User: The target is a DUF6197 family protein from Streptomyces.

Target sequence: MNHTPQVLRDAASLINEHGLYTGEQFVGPDGSYDLVAAIYQAGARILPGAFRTDAAAAIAFIKGCKRAMDAIRAFYTTLQAAYPEAHDDDEVIDTVSVWAEKGDWGPDQQPPTTSEIIGRLLRAAEALETQDSTTLAA

Starting minibinder sequence: SNPNPLASPDSPVFPKMVQRMRGKSEAEIQEAIDRRGERIVAFMRLHGNDDPEAQARVIEEFRESFRAALA

Computed backbone of the complex, before any changes:
């Protein structure tokens, strides 16, 4: 049973409801979510206090949750045209966080909007479900 | 102007990287800097910059920023 598409959709809902955060922690003072934090909460169904105050501990929580990391890796694969290969989960998390602030980066590129991030989460979820349907039908 | 998001000290991941290295040995810190430098260069190549002098400059600026933040 692959939970990743639903985790990505739930992350999109969290960001849509609470807003996007791109500061030094994973959750902003107004309760808005870093992209990685939204995926983590969607997968783990819990948000430890470290996400507001201790980014190193938050990264350890993220790496320890298989459902969250599977979804973060799936989202990361959509970014590989603009970002070099990640060699471990730390680099995967790093790449997703950098993309959420800077976008695809290049001359005249702008950071992604909240709507663009939500749309990409939803398209990634749909692509995975289409892929799974095709695989099962074969 | 910051042409490389992986090297930017203004990135939200930069302070996270620094925090993870606090209290680590010099060898661990240098290894982390070197690994990031490889990704910085890979990013530059991916976006069409193969100039080794430009690459070296971006890595050195990153190293200086990273070590300054650790201090």
């Amino acid at each position: 049973m692959n939970h990743t598409p639903q985790v990505l959709r739930d992350a999109a809902s969290l960001i849509n409801e609470h807003g996007l955060y791109t500061g030094e922690q994973f959750v902003g003072p107004d309760g808005s979510y870093d992209l990685v934090a939204a995926i983590y909460q969607a997968g783990a169904r819990i948000l430890p206090g470290a996400f507001r105050t201790d980014a190193a501990a938050a990264i350890a929580f993220i790496k320890g949750c298989k459902r969250a990391m599977d979804a973060i890796r799936a989202f990361y694969t959509t970014l590989q045209a603009a970002y070099p290969e990640a060699h471990d989960d730390d680099e995967v998390i790093d790449t997703v966080s950098v993309w959420a602030e800077k976008g695809d980066w290049g001359p005249d590129q702008q950071p992604p909007t909240t709507s663009e991030i939500i749309g990409r989460l939803l398209r990634a979820a749909e692509a995975l479900e289409t892929q799974d349907s095709t695989t099962l039908a074969a | 102007s910051n042409p490389n998001p992986l090297a930017s000290p203004d990135s939200p991941v930069f302070p996270k990287m620094v925090q993870r290295m606090r209290g680590k040995s010099e060898a661990e810190i240098q290894e982390a800097i070197d690994r990031r430098g490889e990704r910085i260069v890979a990013f530059m190549r991916l976006h069409g910059n193969d100039d080794p002098e430009a690459q070296a400059r971006v890595i050195e600026e990153f190293r200086e920023s990273f070590r300054a933040a650790l201090a």

Advisor: Every effect here is judged from a modelled interface, so structures and outcomes alike are computed, not measured.

User: What does Asn4Gly do to the binder?

Advisor: It is predicted to be neutral. This loop position only grazes target Trp105 with either residue, so the asparagine side chain seems to add little. The starting design remains the current lead.

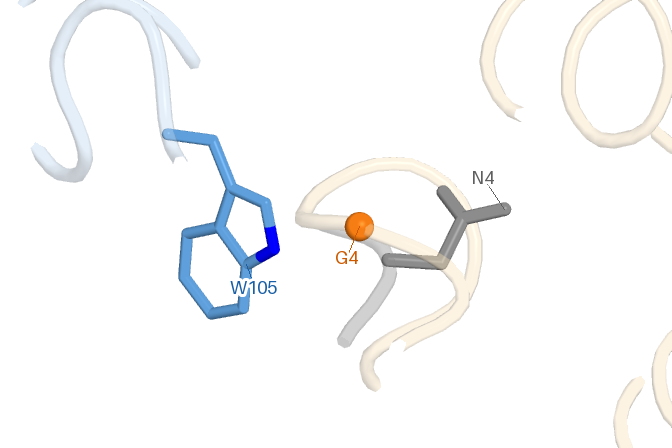
Asn4Gly beside target Trp105, with the old side chain in gray, the new residue in orange and the target in blue. Dashes in these pictures mark polar contacts in a single prediction; only those that persist from model to model count as bonds in the text.

User: What about Leu6Val, in the same loop?

Advisor: The mutant is about as likely to bind as the current lead, by the model, and is not kept. Leucine rests against target Pro84 and Val98, while the shorter valine reaches only Val98. The contact with Pro84 from this position appears dispensable.

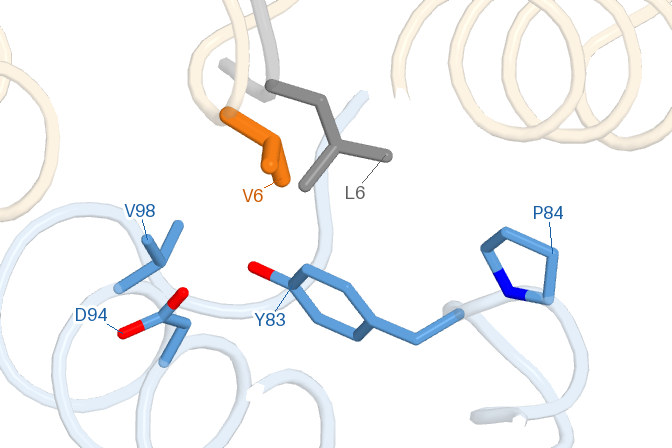
Leu6Val with target Tyr83, Pro84, Asp94 and Val98.

User: And Arg36Leu, in the binder's second helix?

Advisor: No real change is expected, so arginine stays. Its salt bridge to target Asp94 disappears, and leucine merely brushes target Glu91. Binder Arg39 also lets go of Asp94, but binder Arg20 pairs with it instead, which may compensate.

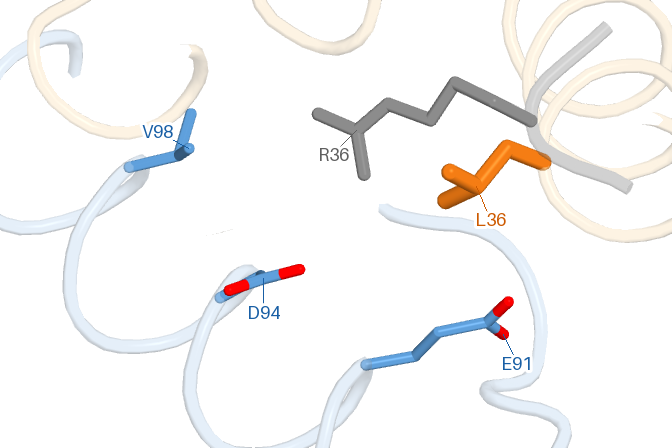
Arg36Leu with target Glu91, Asp94 and Val98.

User: How does Pro3Leu fare?

Advisor: This mutation is predicted to be neutral and is left out. Either loop residue hydrogen bonds to target Trp105 through its own backbone, which probably explains why the swap matters little.

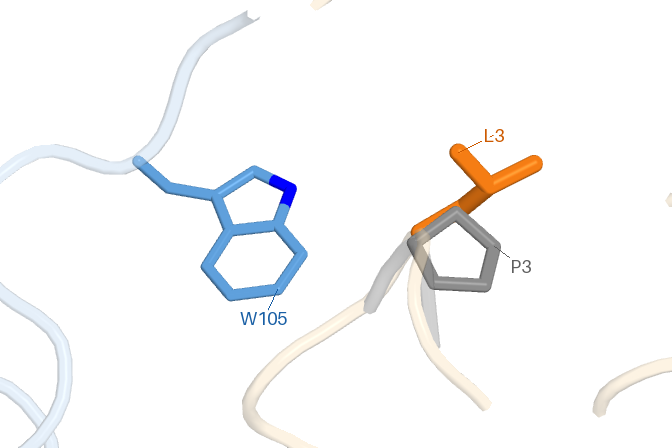
Pro3Leu beside target Trp105.

User: What happens with Asn2Asp?

Advisor: The model makes binding neither more nor less likely, and the current lead stands. Asparagine in this loop skims target Trp105. Aspartate also comes near target Lys102, but the opposite charges form no salt bridge.

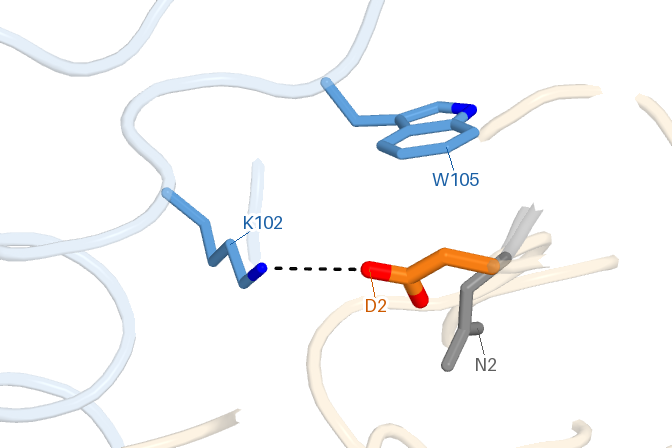
Asn2Asp with target Lys102 and Trp105.

User: And Pro12Ser, in the first helix?

Advisor: The mutant is expected to bind about equally well and is not adopted. Proline lies against target Thr22, Gly23 and Glu101, whereas serine hardly reaches Glu101 and Lys102. The binder shifts: its Pro5 leaves target Val98, Lys102 and Trp105, while its Phe14 settles on target Asp94, Val98 and Trp105. The new packing may offset the old.

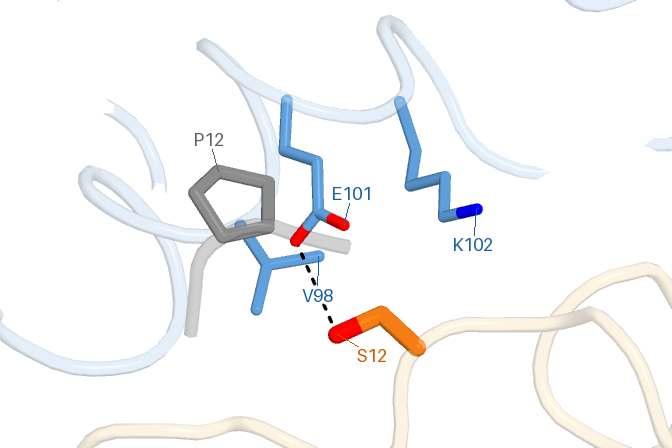
Pro12Ser with target Val98, Glu101 and Lys102, the old binder laid onto the new pose.

User: What does Ala42Val do?

Advisor: It is predicted to be neutral, so alanine stays. Both side chains meet target Pro84 from the second helix, and valine's extra bulk finds no new partner.

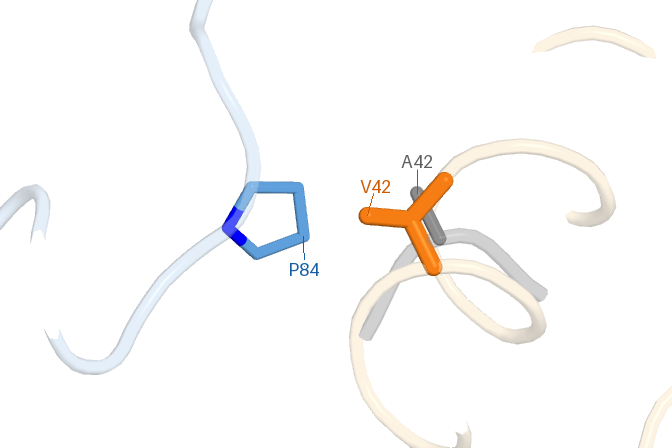
Ala42Val beside target Pro84.

User: What about Lys16Arg?

Advisor: This mutation is predicted to be beneficial, and the mutant becomes the current lead. From the first helix, lysine hydrogen bonds to the backbone of target Glu24 and lies against Glu24, Gln25, Phe26 and Ala55. Arginine keeps that bond and the Phe26 contact, adding a salt bridge to target Asp34 and a hydrogen bond to target Ser97. The charge is the same, so the gain probably comes from the longer reach of arginine and its guanidinium group, which can bond to several partners at once.

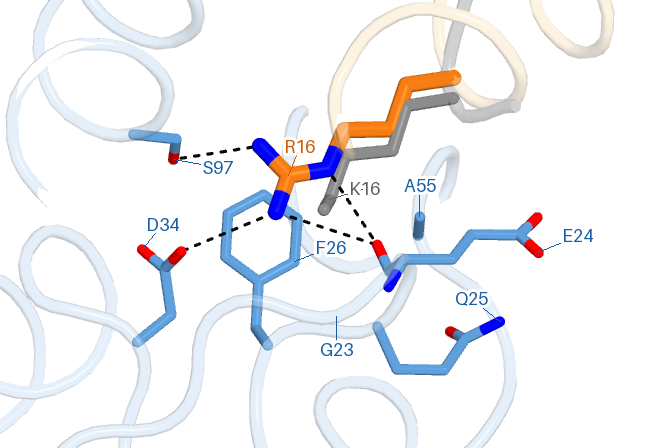
Lys16Arg with target Glu24, Phe26, Asp34 and Ser97 among its neighbors.

User: How does Leu6Trp compare with that design?

Advisor: It is expected to be a stronger binder and becomes the current lead, carrying Arg16 too. Leucine at this point touches target Tyr83 and Pro84. Tryptophan gives up Pro84 but spans target Tyr83, Asp94, Thr95 and Val98, suggesting that its broad ring covers a surface that neither leucine nor valine can. Binder Asn2 also gains hydrogen bonds to target Trp105 and Gly106.

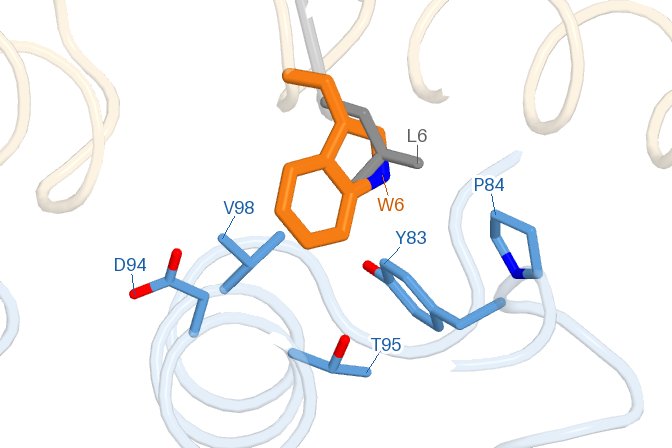
Leu6Trp with target Tyr83, Pro84, Asp94, Thr95 and Val98.

User: And Arg39Leu?

Advisor: The mutant is less likely to bind, by the model, and is dropped. From the second helix, arginine forms a salt bridge with target Glu91 and hydrogen bonds to the backbone of target Pro84 and Glu85. Leucine still leans on Glu91 but can make none of those polar interactions, a likely handicap on this acidic stretch.

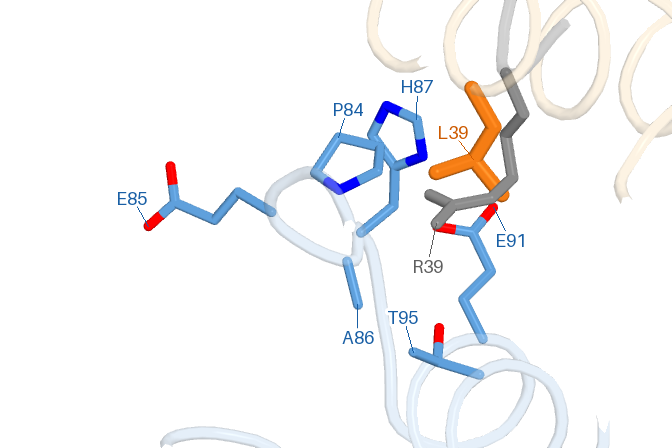
Arg39Leu with target residues including Pro84, Glu85 and Glu91.

User: What is the effect of Leu46Ala?

Advisor: It is predicted to be deleterious, so leucine stays. This second-helix leucine covers target Ala82, Tyr83 and Pro84, while alanine touches target Trp105 instead. Binder Asn2 and Pro3 also lose their backbone hydrogen bonds to Trp105. The larger nonpolar side chain may help seat this whole side of the binder.

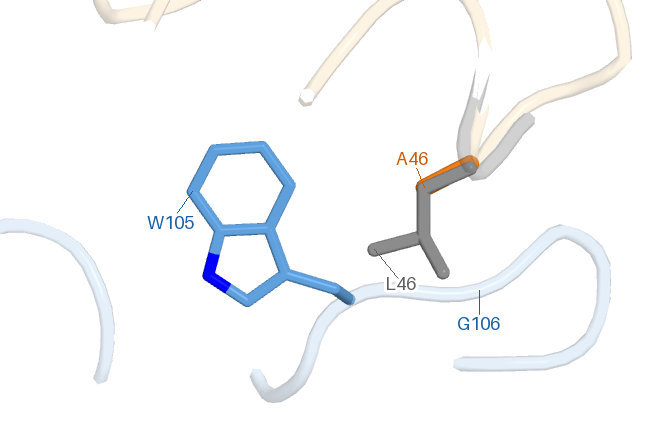
Leu46Ala with target Trp105 and Gly106, the old binder laid onto the new pose.

User: What about Ser8Ala?

Advisor: A weaker binder is expected, and the mutation is set aside. Neither residue at this loop position keeps steady contact with the target. Binder Asp10 ends up near the like-charged target Glu101, and binder Pro12 loses target Gly23, so the cost may be indirect.

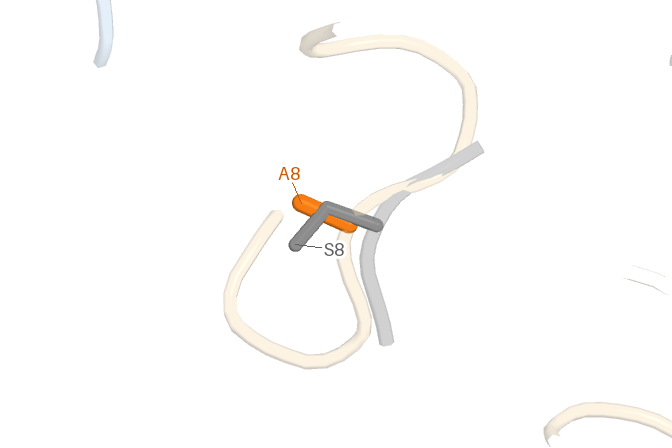
Ser8Ala, with no target residue close enough to be drawn.

User: And Pro15Ala?

Advisor: By the model, binding becomes less likely, so proline is retained. Both residues sit against target Glu24 from the first helix. Binder Pro12 loses its contact with target Thr22, but the contacts offer no clear explanation.

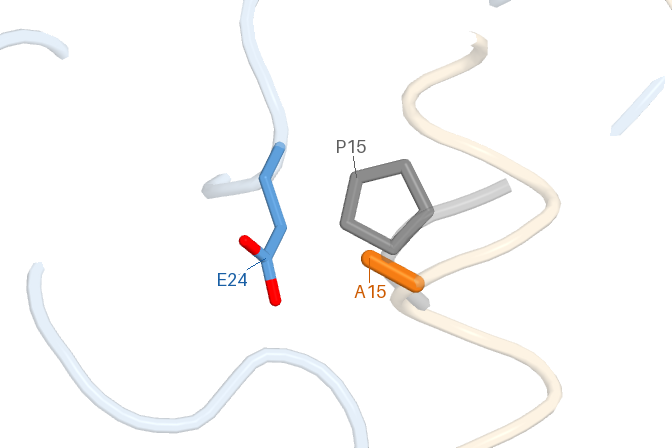
Pro15Ala beside target Glu24.

User: What does Arg16Trp do?

Advisor: It is predicted to be strongly deleterious and is not kept. Tryptophan still hydrogen bonds to the backbone of target Glu24 and presses against target Phe26, Ala55, Ile59 and Ser97. However, the salt bridge to Asp34 is gone, as are the hydrogen bonds to Ser97 and the Gly23 backbone. Added packing apparently cannot replace arginine's charge and bonding here.

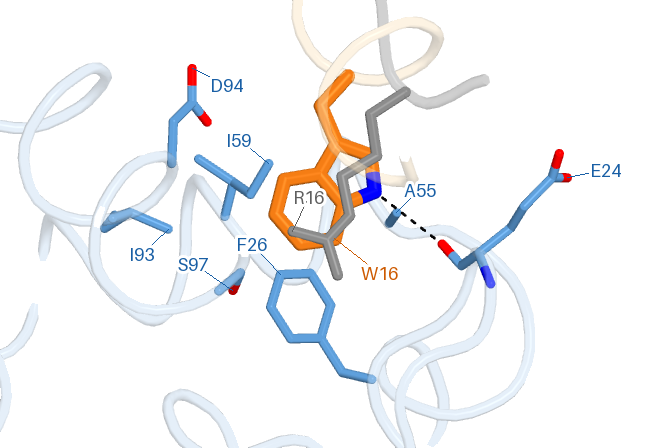
Arg16Trp with target residues including Glu24, Phe26, Ala55, Ile59 and Ser97.

User: How about Met17Leu, next door?

Advisor: The mutant is more likely to bind, by the model, so Leu17 joins Trp6 and Arg16 in the current lead. Neither methionine nor leucine has a lasting contact with the target, so the contacts do not explain the gain. Leucine might steady the first helix, but that is conjecture.

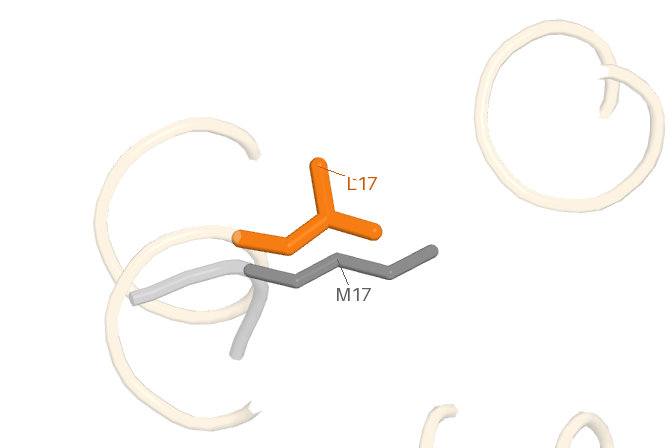
Met17Leu, with no target residue near enough to show.

User: What happens with Gln19Trp?

Advisor: This mutant is expected to be a weaker binder, and glutamine stays. In the current lead, Gln19 reaches from the first helix to hydrogen bond with target Asp54 and the backbone of target Ala55 and Ala56. Tryptophan loses these bonds and only grazes target Glu24 and Gln25. A slim amide that both donates and accepts hydrogen bonds seems to suit the site better.

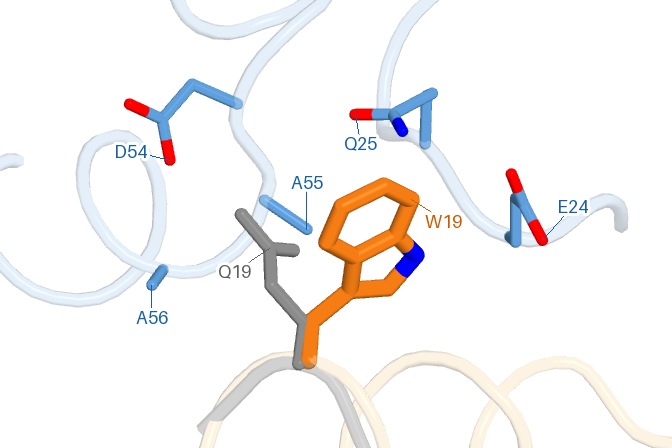
Gln19Trp with target Glu24, Gln25, Asp54, Ala55 and Ala56.

User: And Arg16Gly?

Advisor: The mutant is far less likely to bind, by the model, and is discarded. In the current lead, arginine ties together target Asp34, Ser97 and the backbone from Gly23 to Gln25. With glycine, the binder cannot be placed reliably, so there are no new contacts to describe. That fits a role for Arg16 as an anchor, though glycine may also loosen the helix.

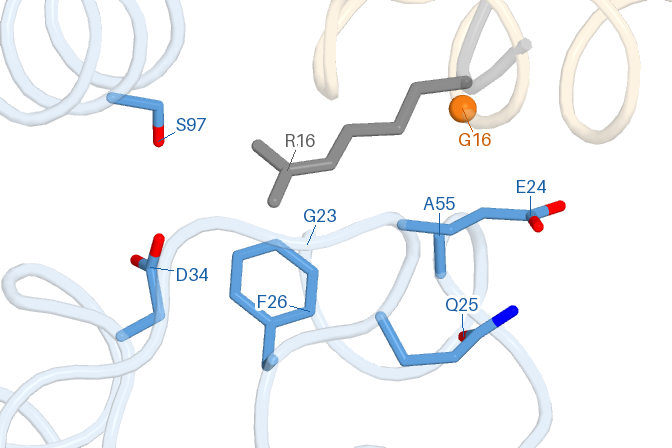
Arg16Gly with target residues including Gly23, Glu24, Gln25, Asp34 and Ser97.

User: What does Trp6Leu do in this background?

Advisor: A much weaker binder is expected, so tryptophan stays. Leucine returns to target Tyr83 and Pro84, giving up the contacts with target Asp94, Thr95 and Val98. This supports the idea that the ring's breadth is what matters.

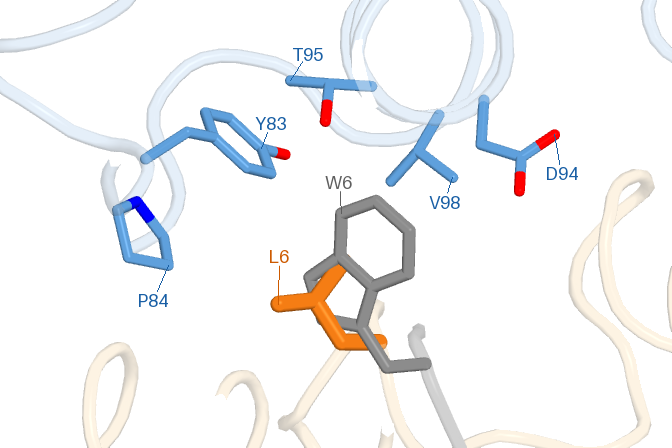
Trp6Leu with target Tyr83, Pro84, Asp94, Thr95 and Val98.

User: What about Ser1Phe?

Advisor: It is predicted to be deleterious, leaving the current lead unchanged. Neither residue at the binder's N-terminus holds a steady contact with the target, so the contacts leave this result unexplained.

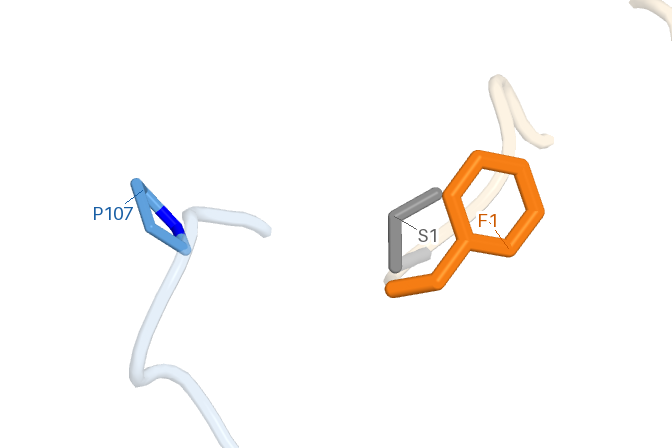
Ser1Phe with target Pro107.

User: Which design comes out best overall?

Advisor: The one carrying Leu6Trp, Lys16Arg and Met17Leu. It is expected to be a much stronger binder than the starting design, and its interface is predicted with confidence.

Final sequence: SNPNPWASPDSPVFPRLVQRMRGKSEAEIQEAIDRRGERIVAFMRLHGNDDPEAQARVIEEFRESFRAALA

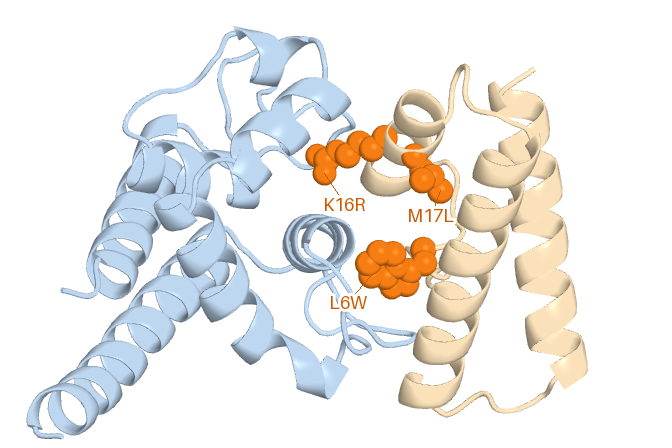
The whole final complex, with the target in pale blue, the binder in pale orange and the side chains that differ from the start as orange spheres.

User: What does this target want from a binder?

Advisor: The predictions favor two anchors. One is arginine at binder position 16, linking target Asp34, Ser97 and the backbone around Glu24. The other is a broad aromatic side chain, here tryptophan, at position 6, lying across target Tyr83, Asp94, Thr95 and Val98.

Around these, they favor binder Arg39 for target Glu91 and the nearby backbone, a hydrogen-bonding Gln19 for target Asp54 to Ala56, and a sizeable nonpolar Leu46 for target Ala82 to Pro84. Binder Leu17, Pro15, Ser8 and Ser1 are also preferred to their alternatives, for less clear reasons. Positions 2, 3, 4, 12, 36 and 42 each tolerate the one substitution tried in the starting design.

The predictions argue against shrinking the side chains at binder positions 6, 16 and 46, and against trading the polar bonds at 16, 19 and 39 for hydrophobic bulk.